# Side-chain choices in a minibinder against an Aha1-like domain

The target is an Activator of Hsp90 ATPase homologue 1/2-like C-terminal domain-containing protein: MTLNDLTLDITQSIDVKADIGDVFRSALHRLGEGSTNAQGESMQMLLEQWPGGRWFRDRGNGVGHLWGHVQVIKPPVLLELSGPMFMSYPALNHLELKFEQRPGGTHLDLRHRAIGFIDPAHREGVTTGWRNILEGIAKDCSPHADAQRT

The starting design is an 86-residue minibinder: SGMTPAEVREYYLRLKRRAAKMNKDEFLEMLMEQFEGVSVKEKDGGSVVVINVAKMSKENLTALILLLQDNRNRFGLIVEAVNVHN

Here is the predicted structure of the unmutated complex.
Amino acid sequence: MTLNDLTLDITQSIDVKADIGDVFRSALHRLGEGSTNAQGESMQMLLEQWPGGRWFRDRGNGVGHLWGHVQVIKPPVLLELSGPMFMSYPALNHLELKFEQRPGGTHLDLRHRAIGFIDPAHREGVTTGWRNILEGIAKDCSPHADAQRT
Amino acid sequence: SGMTPAEVREYYLRLKRRAAKMNKDEFLEMLMEQFEGVSVKEKDGGSVVVINVAKMSKENLTALILLLQDNRNRFGLIVEAVNVHN
């Protein structure tokens, strides 16, 4: 067991041609009810949008998985989530989304830090998963949606 | 190190019972006392528990993570890891 096996530190970013409020709302949606797996199927996630709100998977009938809680929420510029995420073993995760207004749109920085005995398959999967979420936010806010209205 | 899984569990449960009676400052002081490589810094009005994983056995890190999972939300703690070999 190496020391690098005990930590995870992923940084990703994207530029989205949309208003910062729209980008922030899309991020909340994609982390919650809009969360999908690689096949586009709902992951049944919910995100309660206040300090201490739950971030969890609800499979119905009292079955589910607590991913964490809202540590900080400052619309439209900052969201921080903390908890075990999908890791059903001792691991502490911190997810930070920072939103900055730029000329022509919004810059979104995502940072996922973790400490624990992280499964190697999970380590690889979260990198792809975060990229899919960021691209989903860009899609939600895309000119494609606006073009359909004209 | 060299604790069995049962010894790790008993160590954790002993510290959990102590922690249940503590405020934030007492809890953070206990962590620094019990675990080599734990320090605390302040950031934006909150406390950050900094864990130097280079100084942690698997057994101690397991107990520490479980204690932090029990108390993170209660005390609004942020946890950071560093890898500094001495």

The site is built mostly from the target's strands, including H69 to V72, E80, S82, A91 to H94, R113 and I115. It also takes in the target's loop residues P90 and F117 and its N-terminal segment, where L3 and L6 lie in a helix. All structures and binding outcomes here are computed predictions, not experimental measurements.

## Round 1

What happens when the starting design receives the loop edit N83E?

It becomes a far better predicted binder. With N83 the design has no reliable placement on the target, whereas E83 rests against target L3 and hydrogen-bonds to its backbone. The carboxylate may anchor this end of the binder by accepting a backbone hydrogen bond. This variant is now the running best.

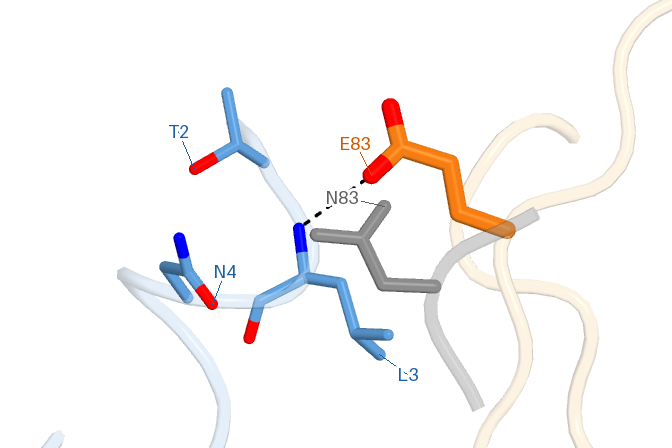
N83E is shown with the old side chain in gray, the new one in orange and target T2, L3 and N4 in blue. Here and below, any dashes link polar atoms that lie close in one sampled model; only those that persist from model to model count as bonds in the text.

## Round 2

How does L77F, which puts an aromatic ring in a binder loop, compare with the running best?

The variant is a poorer predicted binder. L77 only grazes target Q71, and F77 makes no lasting contact. So small a difference does not explain the result, though the loop may accommodate leucine's shape more easily. L77 stays.

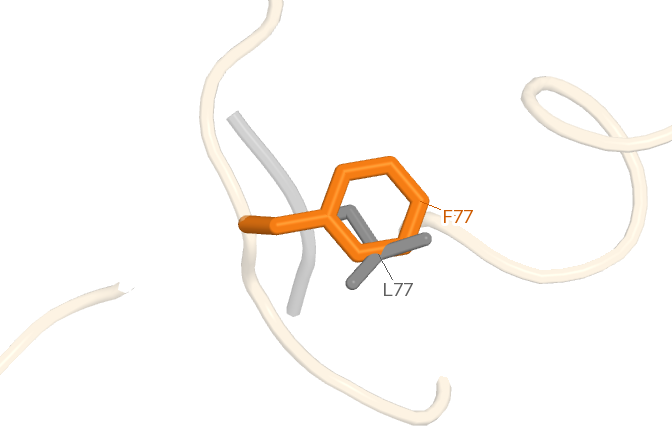
L77F is shown with no target residue near enough to draw.

## Round 3

What does E83D do, keeping the loop's charge on a shorter side chain?

It gives a poorer predicted binder. D83 still touches target L3 but lacks the hydrogen bond that E83 makes to its backbone. With one methylene fewer, the carboxylate probably falls short. E83 is kept.

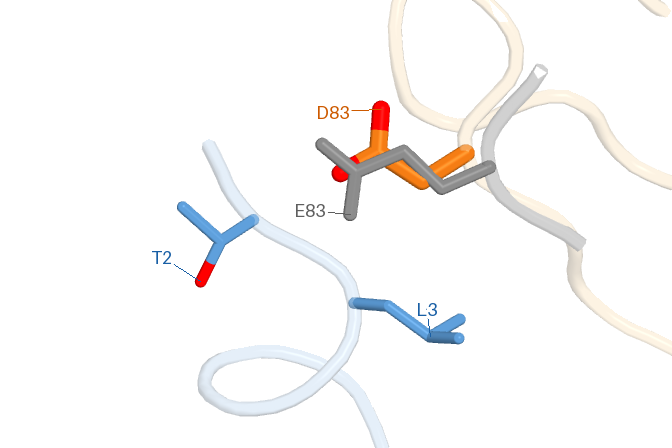
E83D is shown beside target T2 and L3.

## Round 4

How does the design respond to V79R in its third strand?

It is a far poorer predicted binder. V79 lies against target I115, and with R79 the binder can no longer be placed with confidence. A charged group is probably costly to bury against this nonpolar neighbor. The edit is dropped.

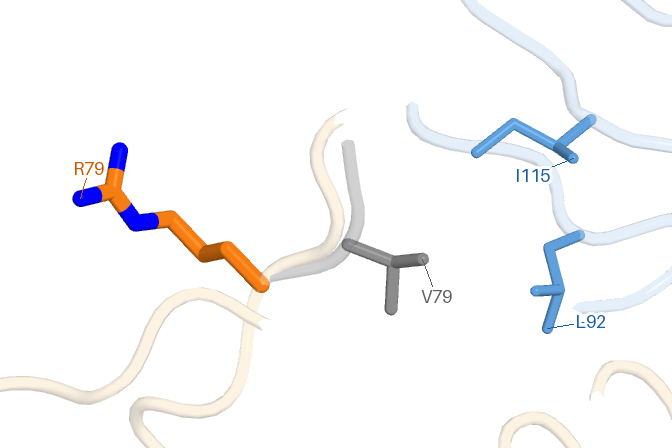
V79R is laid onto the earlier design's pose, with target L92 and I115.

## Round 5

What follows from I65W in the binder's third helix?

A far poorer predicted binder results. I65 nestles against target P90, A91 and L92, while the W65 variant has no dependable pose. The large, rigid indole likely needs more room than this spot offers. I65 remains.

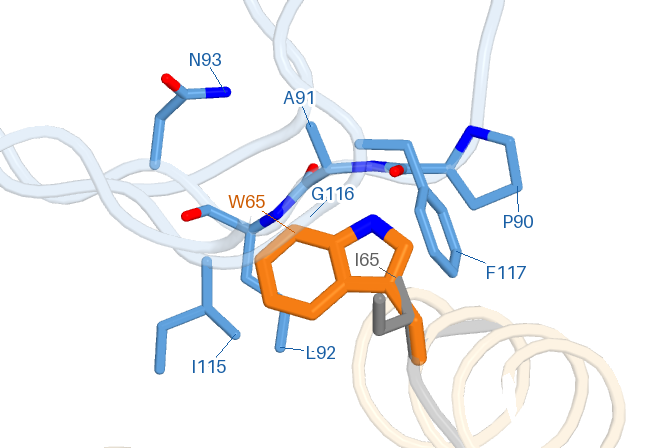
I65W is laid onto the earlier design's pose, among target P90 to N93 and I115 to F117.

## Round 6

What is the effect of G46R in the binder's second strand?

The design is a better predicted binder. G46 has no stable contact, but R46 reaches target E80 and forms a salt bridge. Elsewhere, the binder's own E80 pairs with target R113, and binder R72 gains contact with target H94. The added charge pairing plausibly explains the gain, and R46 joins the running best.

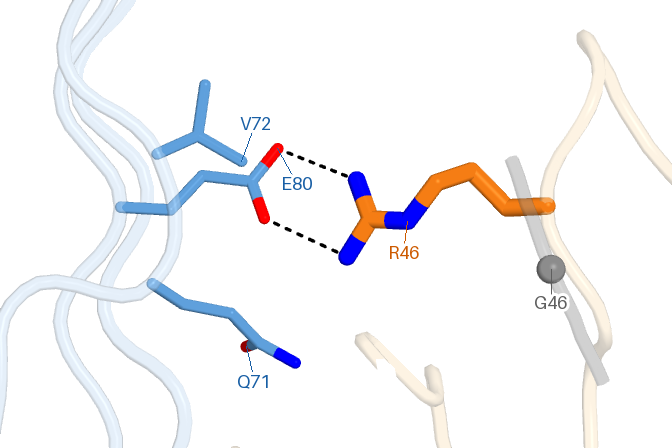
G46R is shown with target Q71, V72 and E80.

## Round 7

How does L77T, a smaller and more polar loop residue, fare?

It makes a poorer predicted binder. In the running best, L77 now has a backbone hydrogen bond with target Q71, whereas T77 holds no contact. Binder R72 also loses its contacts with target N93 and H94, and binder N73 its hydrogen bond to target S82. The side chain may help set the local backbone shape, so that replacing it disturbs its neighbors. L77 is retained.

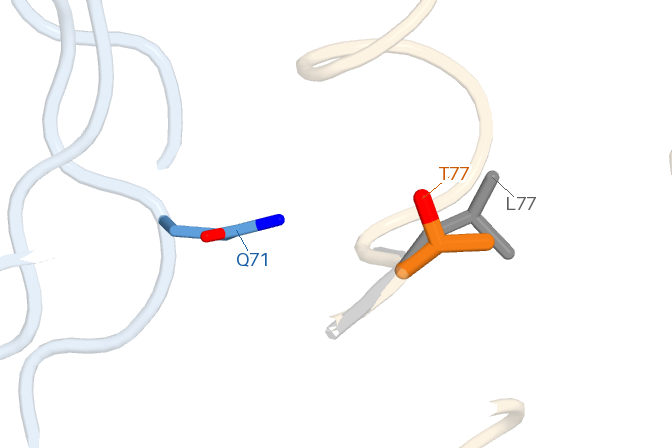
L77T is shown next to target Q71.

## Round 8

Where does L68D, in the binder's third helix, leave the design?

It is a far poorer predicted binder. Both L68 and D68 touch target L92, so the contacts alone do not explain the drop. Pressing a carboxylate against leucine probably strips away its water without supplying a polar partner, and aspartate also suits helices poorly. The running best is unchanged.

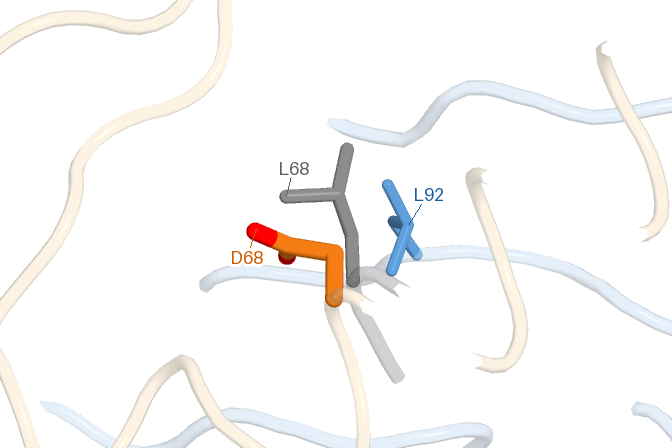
L68D is shown with target L92.

## Round 9

What happens with R46M, which keeps a long side chain on the second strand but removes its charge?

The result is a poorer predicted binder. The salt bridge from R46 to target E80 disappears, and M46 finds no steady partner. Binder E80 also loses its bridge to target R113, and binder E83 its packing against target L3. Length without charge seems insufficient here, so R46 stays.

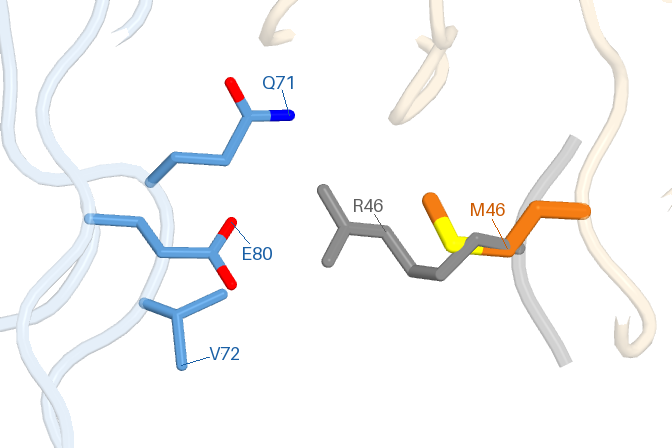
R46M is shown near target Q71, V72 and E80.

## Round 10

How does the loop edit E83F turn out?

It yields a far poorer predicted binder. E83 touches target T2 and L3 and hydrogen-bonds to the L3 backbone, while F83 leaves the binder's placement uncertain. A phenyl ring cannot make that bond, which supports the idea that this position needs an acceptor with enough reach. E83 is kept.

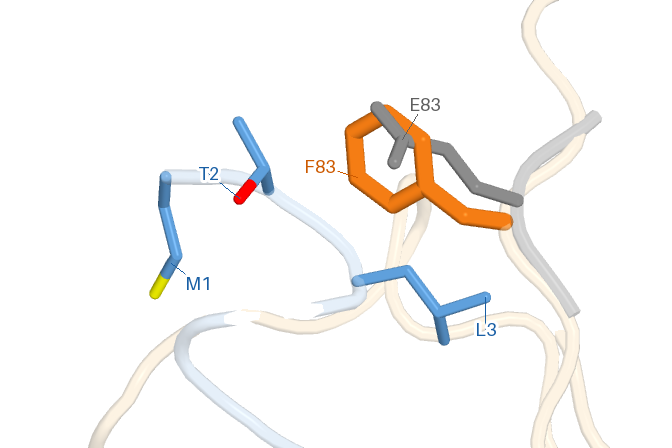
E83F is shown with target M1, T2 and L3.

## Round 11

What does V79F do on the binder's third strand?

It gives a comparable predicted binder. V79 touches only target I115, whereas F79 spreads across target L92, N93, H94, R113, A114 and I115. Binder I51 and L61 also gain contact with target I115, but binder I65, R72 and A81 lose their packing against target L92, H94 and I115, respectively. The gains and losses may cancel. The running best keeps V79.

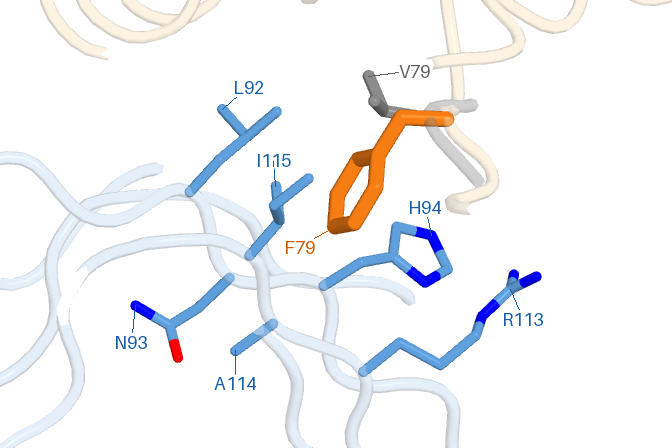
V79F is shown among target L92 to H94 and R113 to I115.

## Round 12

What comes of Q69N, which shortens an amide side chain in the third helix?

The variant is a better predicted binder. Like Q69, N69 hydrogen-bonds to the backbone of target A91 and leans on target L92. Meanwhile, binder L66 loses contact with target P90, and binder R72 and N73 lose hydrogen bonds to target N93 and S82, respectively. These contacts do not account for the gain, although a shorter side chain may give up less freedom in making the same bond. N69 is carried forward.

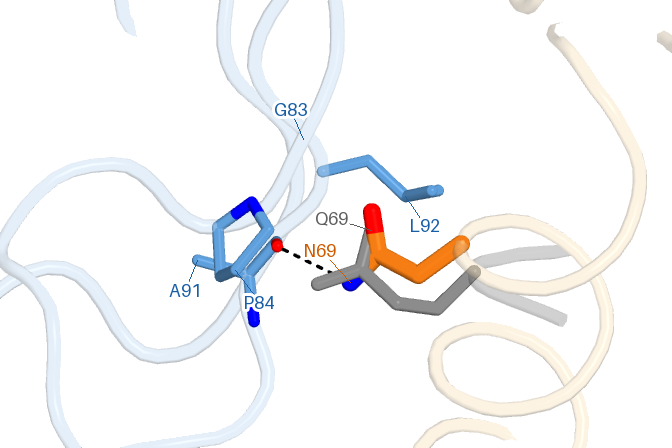
Q69N is shown with target G83, P84, A91 and L92.

## Round 13

How does N73V, a nonpolar replacement in the third helix, compare?

As a predicted binder, it is about level with the running best. N73 hydrogen-bonds to the backbone of target V70 and touches target Q71, while V73 rests against target H69 and Q71. Binder R72 also loses contact with target S82. The new packing may offset what is lost. N73 stays.

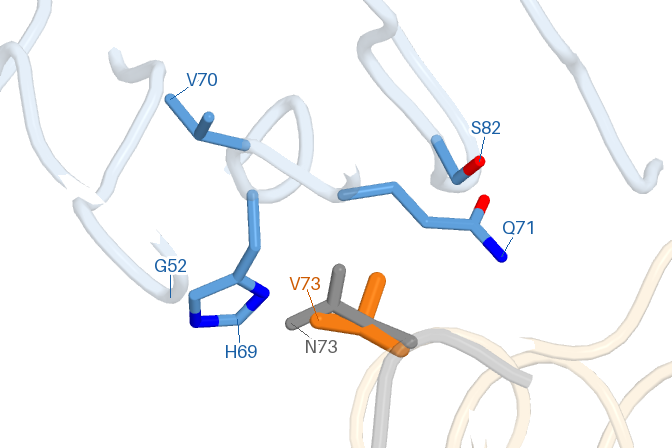
N73V is shown with target G52, H69, V70, Q71 and S82.

## Round 14

What is the outcome of L66Y in the same helix?

A better predicted binder emerges. L66 has no persistent contact in the running best, but Y66 reaches target P90. Aromatic rings often pack favorably against proline, which is a likely reason for the gain. Y66 enters the running best.

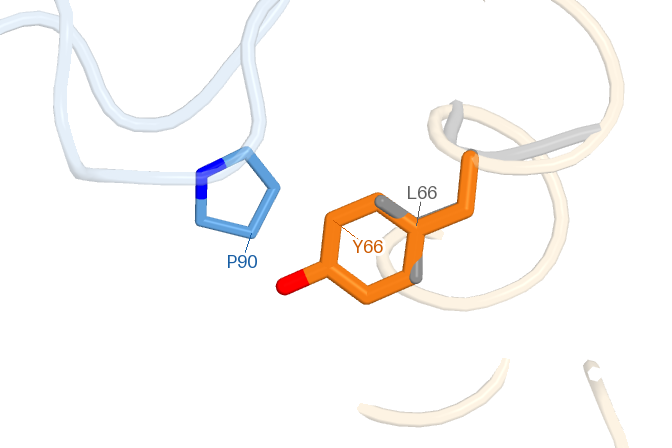
L66Y is shown beside target P90.

## Round 15

With Y66 now in the binder, what does N73V do?

It again gives a similar predicted binder. V73 trades the hydrogen bond to the target's V70 backbone for contact with target H69, still touching target Q71, and binder R72 again parts from target S82. Y66 appears to have little bearing on this exchange. N73 is retained.

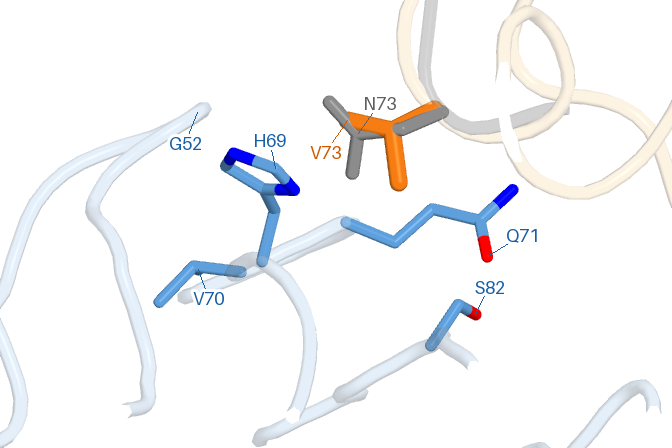
N73V is shown near target G52, H69 to Q71 and S82.

## Round 16

What happens when R72V removes a long, charged side chain from the third helix?

The design is about as good a predicted binder as before. The backbone hydrogen bond with target Q71 survives, while packing shifts from target S82 and H94 to target L92. Binder R46 gains a hydrogen bond to target Q71, and binder I51 and I78 meet target I115 and H94, respectively. In exchange, binder I65 leaves target L92, and binder V79 and A81 leave target I115. The interface seems to rearrange without net benefit, and R72 stays.

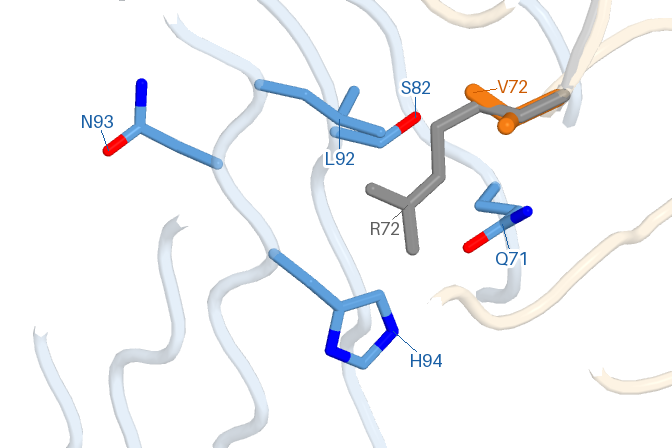
R72V is shown with target Q71, S82, L92, N93 and H94.

## Round 17

How does V79D on the binder's third strand fare?

It produces a far poorer predicted binder. V79 packs against target I115, but D79 keeps no steady contact. Binder V53 loses target L3, binder R72 trades target Q71 and H94 for target L92 and N93, and binder N73 gains target H69. Since phenylalanine is tolerated here while arginine and aspartate are not, charge is a likelier problem than size. V79 remains.

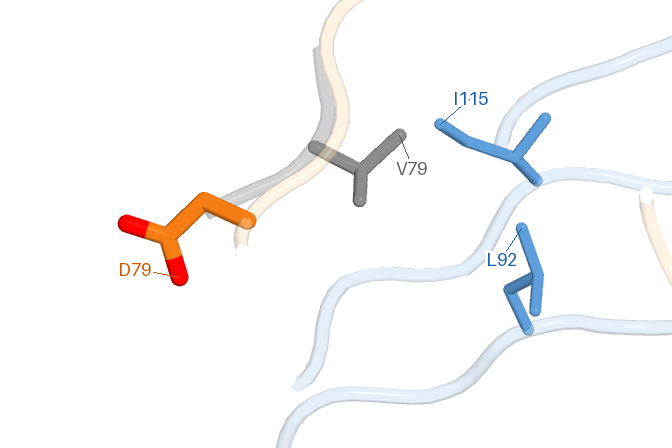
V79D is shown with target L92 and I115.

## The overall best design

The running best from round 14 carries G46R, L66Y, Q69N and N83E, and is a far better predicted binder than the start. Its sequence is: SGMTPAEVREYYLRLKRRAAKMNKDEFLEMLMEQFEGVSVKEKDGRSVVVINVAKMSKENLTALIYLLNDNRNRFGLIVEAVEVHN

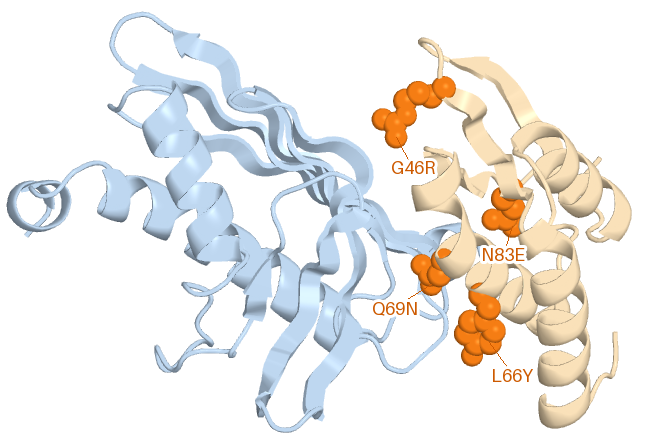
The whole final complex is shown with the target in pale blue, the binder in pale orange and the side chains that differ from the start as orange spheres.

## What this target wants from a binder

The predictions favor a largely nonpolar center. In the binder's third helix, T62, I65, Y66 and L68 cover the target's P90 to L92 stretch, with aliphatic side chains preferred at 65 and 68 and tyrosine at 66. Binder V79 and A81 meet target I115, and position 79 accepts either valine or phenylalanine. Binder V53, K58 and L61, none of them varied, cover the target's N-terminal segment and F117.

Around this center, the predictions favor polar groups of suitable reach: arginine at binder position 46 for target E80, asparagine at 69 for the target's A91 backbone, and glutamate at 83 for its L3 backbone. Near target Q71, leucine is preferred at binder position 77, while 72 and 73 each tolerate valine.

The predictions argue against charge at binder positions 68 and 79, tryptophan's bulk at 65, phenylalanine or threonine at 77, an uncharged residue at 46, and a shorter or aromatic side chain at 83.